Scientist: The target is a bacterial acyl-CoA thioesterase, with this sequence: MRPRRWHRMRGIGGRALPRHAQLSPVSNPMSRDKRLQDRSIYPHWCTDTVRFSDQDAAGHVNNVALCAYLETARLTFIRDMGMMARSEDGVRGISAGMNVSFLAESHWPGKVELGTGVIAIGTSSVTVGSAAFKDGACIVAAEMTVVRLKGKTPHPIGAELRAALEKYRLKGFQAA

The starting minibinder is: GLVKHVNIRTAPDMPPFSAELMRLLKAIIAARTPEEAQRALAAFDRYTRAQGIDDKISVTVGFEPRKDGQ

Backbone model:
């Protein structure tokens, strides 16, 4: 039997995140950080390939496929930073937030150029920006924050990892 | 597609994303009509409430209204 909702909301303590499933019209499409669409800011690059099956029935690369290219970008960056190495101390990363903008239609065939770089480095978190470029256009851009945890506790980014991440900051996104 | 922007936020104590949650998020992202988007968001809401994680994840979707017959 599920606990009564009002008791769960009142008695569990801690800060609850907003409970949303919101759909709204885009009234100001320029409210996103447009710097992420500029290929010149990215220090890290890799590629992915558009598959014919990435297109939807209208003949355009679908949004799910665009997210898969961004995943390639992020995971390749994480691997190259040495952050994919197994850790014996039980440290893991979790996603704390993600913003994705779907910017332009694209088509099979071709390659996608993927840029990634660091937006911010917190005590226990890293925010990265990434974008995909095809045929001279930015087709999708995103930022994602990952928090490092040991158990339920935020785990600080050590000096070696921090120094490595500093080398890959996006141009124009210097630390405060 | 109709969806132009997606924002996802999670709490530090959010469990790893289940396959069903991933499927629901993909359905939201892939929606081609306002009706599809509404159904996908409703299914996401029902699932997260049933799993007791509705206070640990949120999704906001921005869409561009589609002109009928164009």
């Amino acid at each position: 039997m599920r606990p009564r909702r009002w008791h769960r909301m009142r008695g569990i303590g801690g800060r609850a995140l907003p409970r949303h499933a919101q759909l709204s019209p885009v009234s100001n499409p320029m409210s996103r950080d447009k710097r992420l669409q500029d290929r010149s800011i990215y220090p890290h690059w890799c590629t992915d390939t558009v598959r014919f099956s990435d297109q939807d029935a209208a003949g355009h690369v679908n949004n799910v496929a665009l997210c898969a290219y961004l995943e390639t970008a992020r995971l390749t960056f994480i691997r190259d930073m040495g952050m994919m190495a197994r850790s014996e101390d039980g440290v893991r990363g979790i996603s704390a937030g993600m913003n994705v903008s779907f910017l332009a239609e694209s088509h099979w065939p071709g390659k996608v150029e993927l840029g990634t770089g660091v937006i911010a480095i917190g005590t226990s978190s890293v925010t990265v920006g990434s974008a995909a470029f095809k045929d001279g256009a930015c087709i999708v851009a995103a930022e994602m924050t990952v928090v490092r945890l040991k158990g339920k506790t935020p785990h600080p980014i050590g000096a070696e990892l921090r120094a490595a991440l500093e080398k890959y900051r996006l141009k124009g996104f210097q630390a405060a | 597609g109709l969806v132009k922007h997606v924002n996802i936020r999670t709490a530090p104590d959010m469990p790893p994303f289940s396959a069903e949650l991933m499927r629901l998020l993909k359905a939201i992202i892939a929606a081609r009509t306002p009706e599809e988007a509404q159904r996908a968001l409703a299914a996401f809401d029902r699932y997260t409430r049933a799993q007791g994680i509705d206070d640990k994840i949120s999704v906001t979707v921005g869409f561009e209204p589609r002109k009928d017959g164009q």

Colleague: All the structures and effects here come from computational assessment of the interface, not from experiment.

Scientist: What do Lys26→Leu and Ile29→Thr do to the binder's first helix?

Colleague: The mutant is predicted to bind more weakly. Lys26 rests against the target's Val64, which leucine only grazes. Thr29 keeps isoleucine's contacts with the target's Asn63, Val64 and Cys67, but loses the backbone hydrogen bond to Asn63. Shorter side chains may cover this patch less well, though either mutation could be responsible. The starting sequence remains the working design.

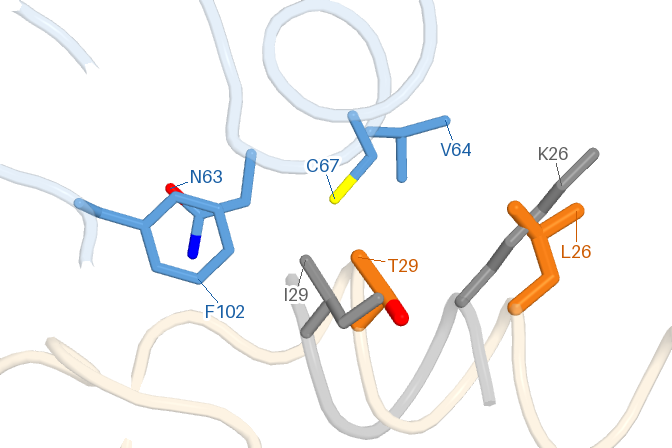
Lys26→Leu and Ile29→Thr near target Asn63, Val64 and Cys67, with old side chains gray, new ones orange and target residues blue. The close-ups each come from a single predicted structure, whose polar contacts are dashed; a bond that most other predictions lack is treated as absent in the text.

Scientist: What about Ala30→Gly with Phe44→Leu?

Colleague: The ranking hardly moves, so neither is kept. Binder position 30 only brushes the target's Val64 either way. Leu44 gives up most of phenylalanine's contact with the target's Ala21, which suggests that contact is dispensable.

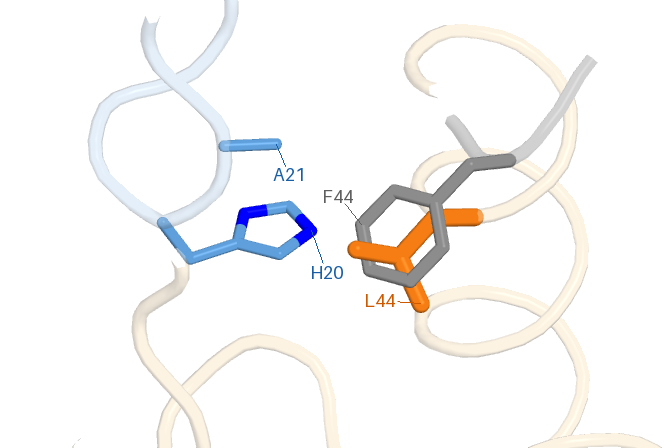
Phe44→Leu beside target His20 and Ala21.

Scientist: And Asn7→Leu with Asp55→Met?

Colleague: That pair is expected to hurt and is dropped. Asn7, on the binder's first strand, hydrogen-bonds to the target's Asn99. Leucine still touches it, but has no polar side-chain group to make the bond. That is a plausible cost, although the binder also shifts, and loop position 55 changes too, without steady target contact before or after.

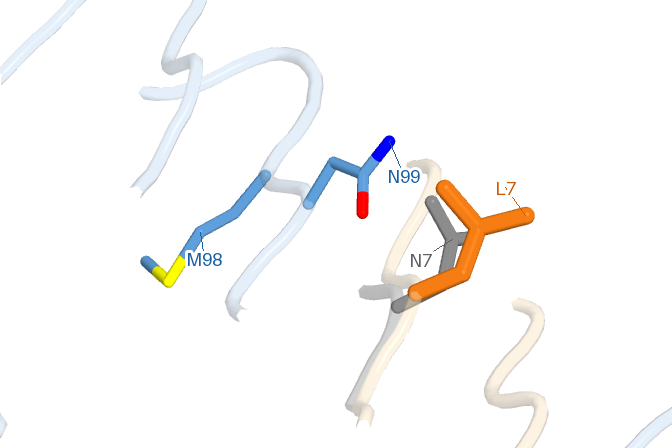
Asn7→Leu near target Met98 and Asn99.

Scientist: How do Pro12→Leu and Gly62→Thr fare?

Colleague: This mutant comes out ahead in the prediction and becomes the working design. In a binder loop, Pro12 only skims the target's Ile94, whereas leucine settles against the target's Val147, a natural hydrophobic partner. On the second strand, Gly62 lightly touches the target's Ser24 and Val26, and threonine just Val26. Threonine generally suits strands better than glycine, so either mutation could contribute.

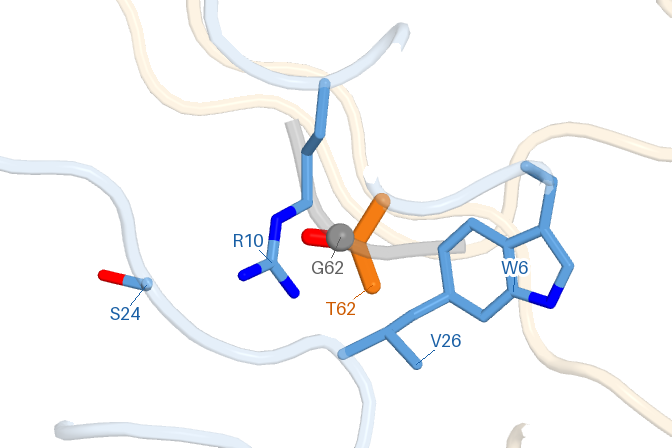
Gly62→Thr near target Trp6, Arg10, Ser24 and Val26.

Scientist: What happens with Val6→Leu and Lys56→Arg?

Colleague: Predicted binding is about the same, and the working design stands. Leu6 keeps the backbone pairing with the target's Val100 and adds packing against it, as the binder shifts. Neither residue at binder position 56 holds a steady contact. The backbone pairing may be what matters at position 6.

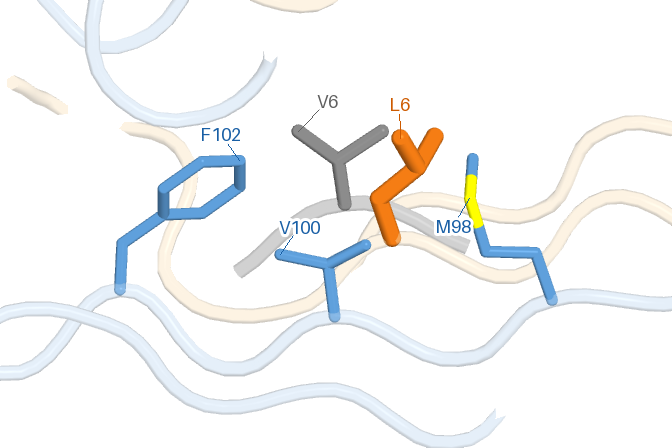
Val6→Leu among target Met98, Val100 and Phe102.

Scientist: Suppose we make Lys56→Asp and Val61→Ala?

Colleague: The mutant ranks level with the working design and isn't adopted. Binder position 56 stays free of steady contacts with its charge reversed. Val61 has no stable contact in the working design, while alanine makes backbone hydrogen bonds to the target's Gln22 and Ser24. Those bonds bring no evident gain here.

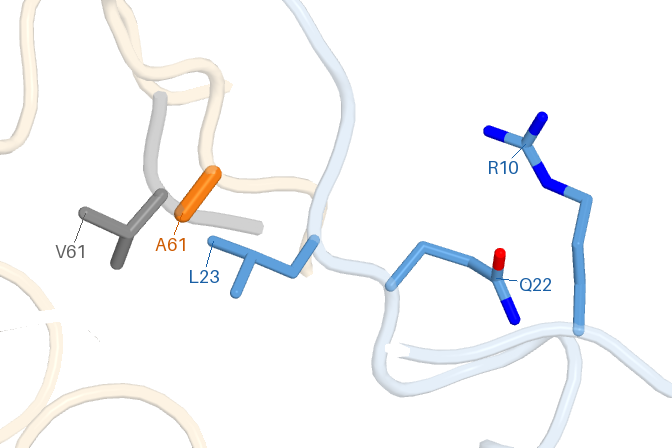
Val61→Ala near target Arg10, Gln22 and Leu23.

Scientist: And Pro65→Tyr with Gly69→Asp, toward the binder's C-terminus?

Colleague: They are expected to make little difference, so both are left out. Pro65 lies against the target's Val26, while tyrosine, with the binder repositioned, only brushes the target's Arg5. Binder position 69 makes no lasting contact in either form.

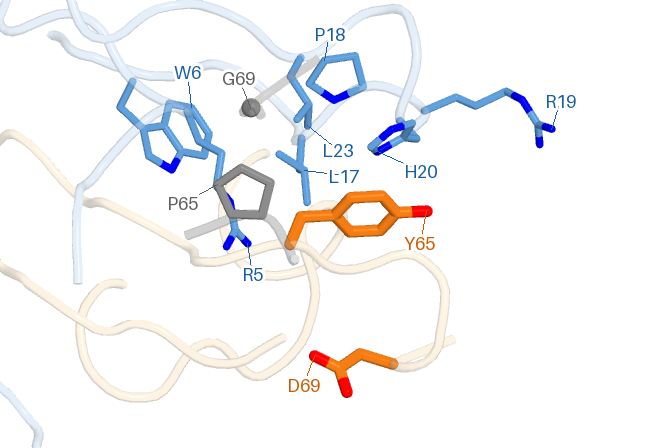
Pro65→Tyr and Gly69→Asp, with target Arg5, Trp6, Leu17 to His20, and Leu23.

Scientist: What do His5→Trp and Met14→Val bring?

Colleague: No real change in predicted binding, and we keep the working design. The binder's His5 touches the target's Arg32, Asn99, Val100 and Ser101. Tryptophan retains Asn99 and trades the rest for the target's Met30. Val14 loses methionine's faint contact with the target's Ile94. The larger ring seems to relocate contact without improving it.

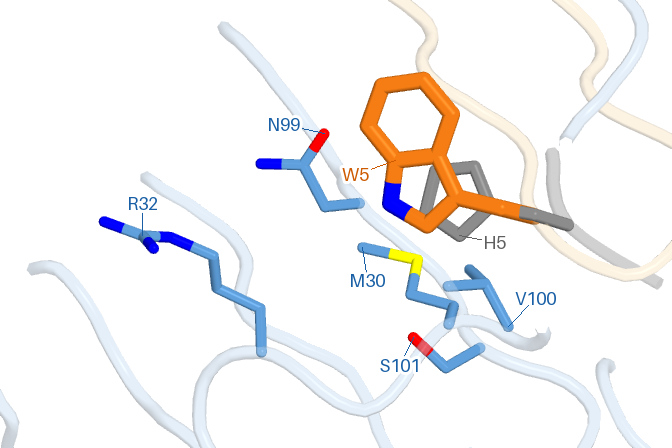
His5→Trp near target Met30, Arg32, Asn99, Val100 and Ser101.

Scientist: How about Gln38→Arg and Val61→Ser?

Colleague: This one is expected to be a stronger binder, and both mutations enter the working design. Ser61 makes backbone hydrogen bonds to the target's Gln22 and Ser24, which valine was not holding. In the binder's second helix, position 38 swaps a light touch on the target's Ile12 for one on Leu23. The binder also shifts: its Lys4 replaces its Val3 against the target's Phe102, and its Arg66 bonds to the backbone of the target's Leu103.

Scientist: Is it the backbone bonds at 61, then?

Colleague: Probably not alone, since the mutant with Ala61 has them too and gains nothing. The overall repositioning may matter, and neither mutation can be singled out.

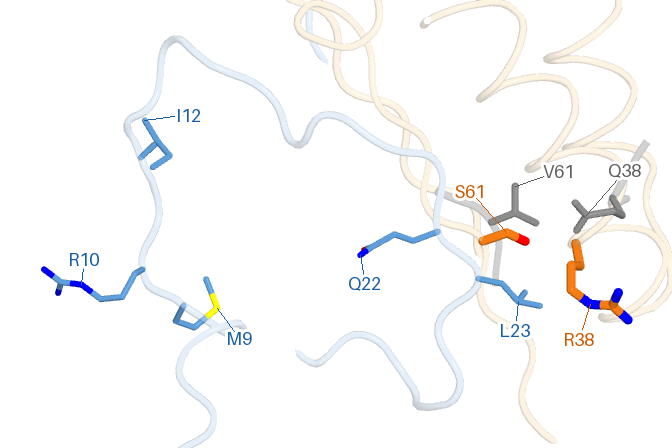
Gln38→Arg and Val61→Ser near target Met9, Arg10, Ile12, Gln22 and Leu23.

Scientist: What follows from Arg38→Glu and Phe44→Tyr?

Colleague: The prediction is essentially a tie, so neither carries forward. Both positions lose their contacts, with the target's Leu23 and Ala21 respectively. As the binder moves, its Thr10 gains a bond to the backbone of the target's Ser95, while its second strand loses some backbone pairing. These may offset each other, and a positive charge at 38 doesn't appear essential.

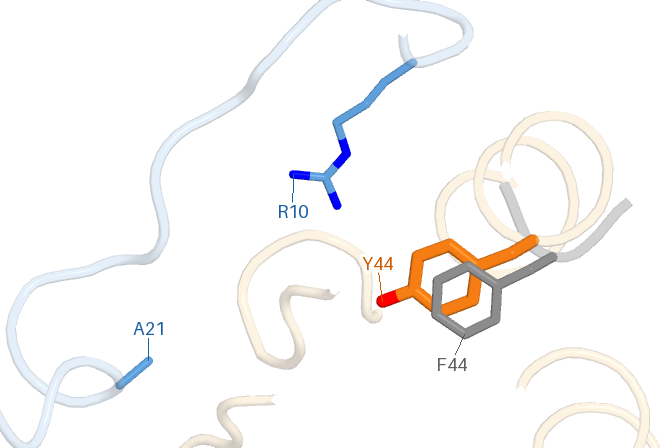
Phe44→Tyr near target Arg10 and Ala21.

Scientist: And Arg38→Tyr with Ser61→Trp?

Colleague: It ranks worse and is set aside. Tyr38 reaches the target's Arg15 and Leu17. Trp61 leans on the target's Leu23 and keeps the backbone bond to Ser24, but loses the one to Gln22. Elsewhere, the binder's Pro34 and Asp45 gain contacts, while its Lys4 stops resting on the target's Phe102. The bulky rings may add surface at the expense of the existing fit.

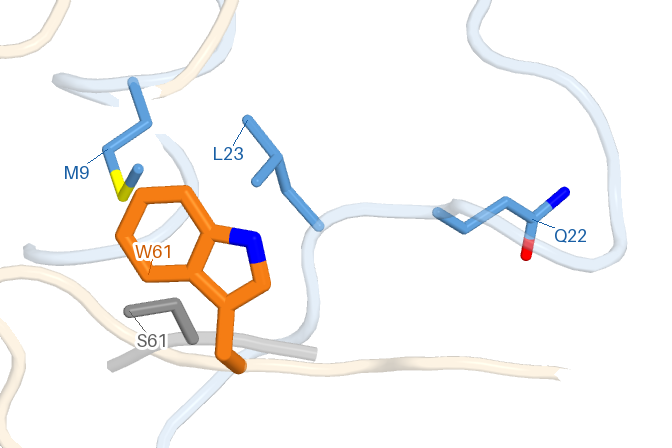
Ser61→Trp near target Met9, Gln22 and Leu23.

Scientist: Where do Ile8→Leu and Gln70→Leu leave us?

Colleague: At about the same rank, so the working design stays. Leu8 preserves the backbone pairing with the target's Met98 and now nestles against it too. Binder position 70 has no steady contact either way. In the shifted complex, the binder's helices lose packing with the target's Phe102, Leu23 and Ala21, perhaps cancelling the local gain.

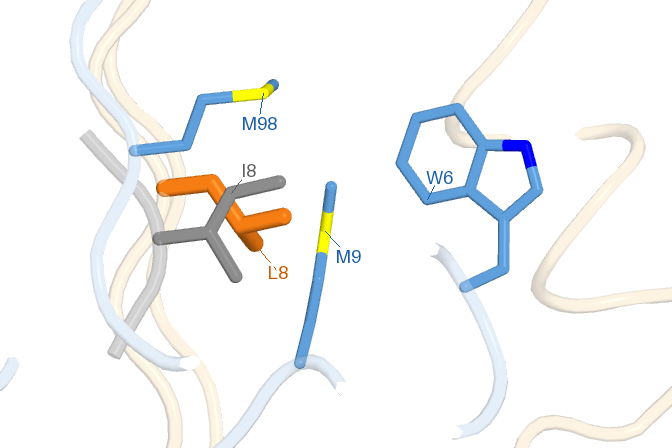
Ile8→Leu near target Trp6, Met9 and Met98.

Scientist: What about Arg38→Pro and Asp45→Gly?

Colleague: Weaker binding is predicted, and both are discarded. Their light contacts vanish, with the target's Leu23 for position 38 and His20 and Ala21 for position 45. Proline and glycine both tend to destabilize helices, which may explain why the binder shifts. Its Val3 and His5 gain contacts, but its Lys4 loses the packing with the target's Phe102, and its Arg66 the bond to the target's Leu103.

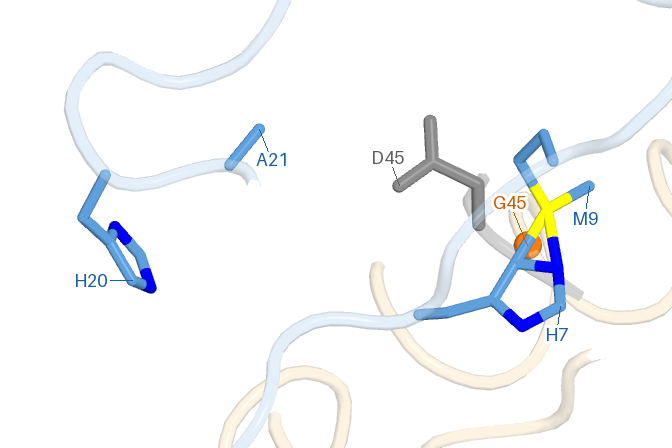
Asp45→Gly near target His7, Met9, His20 and Ala21.

Scientist: And Ile57→Asp with Val59→Leu, on the second strand?

Colleague: The mutant falls far behind in the prediction and is rejected. It can't be placed reliably on the target, so there are no new contacts to read. Beforehand, Val59 pairs its backbone with the target's Gln22, and Ile57 has no steady target contact. Both are β-branched residues suited to strands, so replacing them, one with a charge, may disturb the binder's own fold.

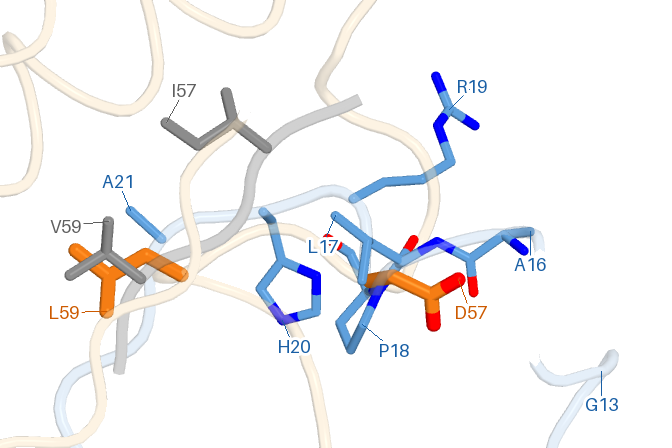
Ile57→Asp and Val59→Leu laid onto the working design's pose, near target Gly13 and Ala16 to Ala21.

Scientist: What do Lys4→Gln and Ala31→Gln do?

Colleague: They are expected to give a weaker binder and aren't retained. Gln4 keeps the backbone pairing and packing with the target's Phe102 and adds a hydrogen bond to the target's Asn63, which binder position 31 only grazes in either form. But the binder shifts, and its Leu41, Phe44 and Val59 lose contacts with the target's Leu23, Ala21 and Gln22 respectively. Those distant losses may outweigh the new bond.

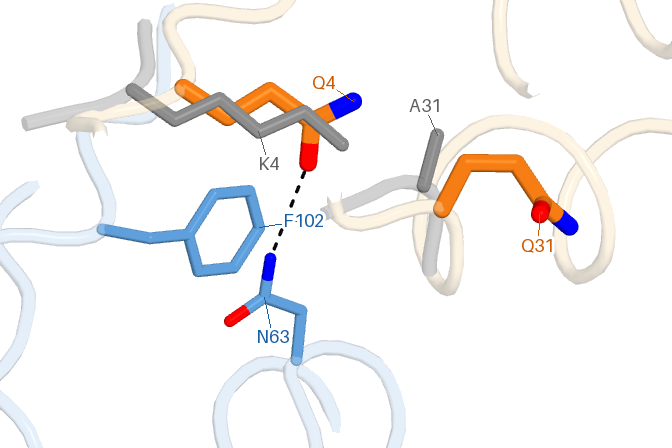
Lys4→Gln and Ala31→Gln near target Asn63 and Phe102.

Scientist: Which design is best overall?

Colleague: The one carrying Pro12→Leu, Gln38→Arg, Val61→Ser and Gly62→Thr. It ranks better than the start, and its interface is predicted with confidence. Its sequence is: GLVKHVNIRTALDMPPFSAELMRLLKAIIAARTPEEARRALAAFDRYTRAQGIDDKISVTSTFEPRKDGQ

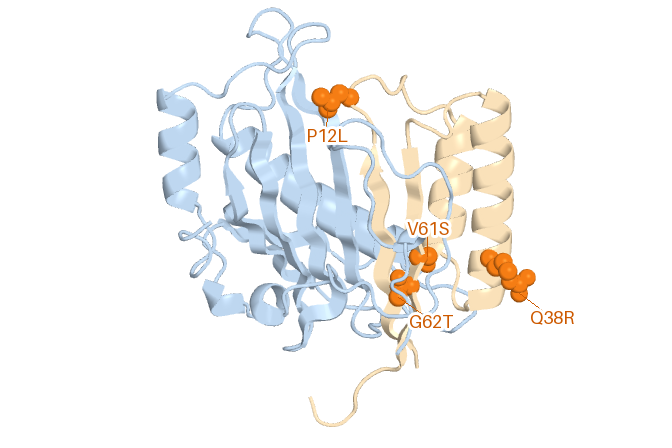
The final complex, with the target pale blue, the binder pale orange and side chains that differ from the start as orange spheres.

Scientist: So what does this target want from a binder?

Colleague: The predictions favor backbone pairing along two stretches. Binder positions 4, 6, 8 and 10 pair with the target's Phe102, Val100, Met98 and Ala96, while 59 and 61 pair with its Gln22 and Ser24. Isoleucine and valine appear to suit 57 and 59, a small residue 61, and a polar one 7.

Around that framework, they favor hydrophobic contacts: Leu12 against the target's Val147, Ile29 against its Asn63, Val64, Cys67 and Phe102, and Leu41 and Phe63 against its Leu23. Long side chains also feature, with Lys26 on the target's Val64, Lys4 on its Phe102 and Arg66 bonding to its Leu103 backbone.

Because the mutations come in pairs, the cautions are tentative. The predictions disfavor shortening 26 and 29 together, large rings at both 38 and 61, proline and glycine in the second helix, and above all aspartate at 57 with leucine at 59.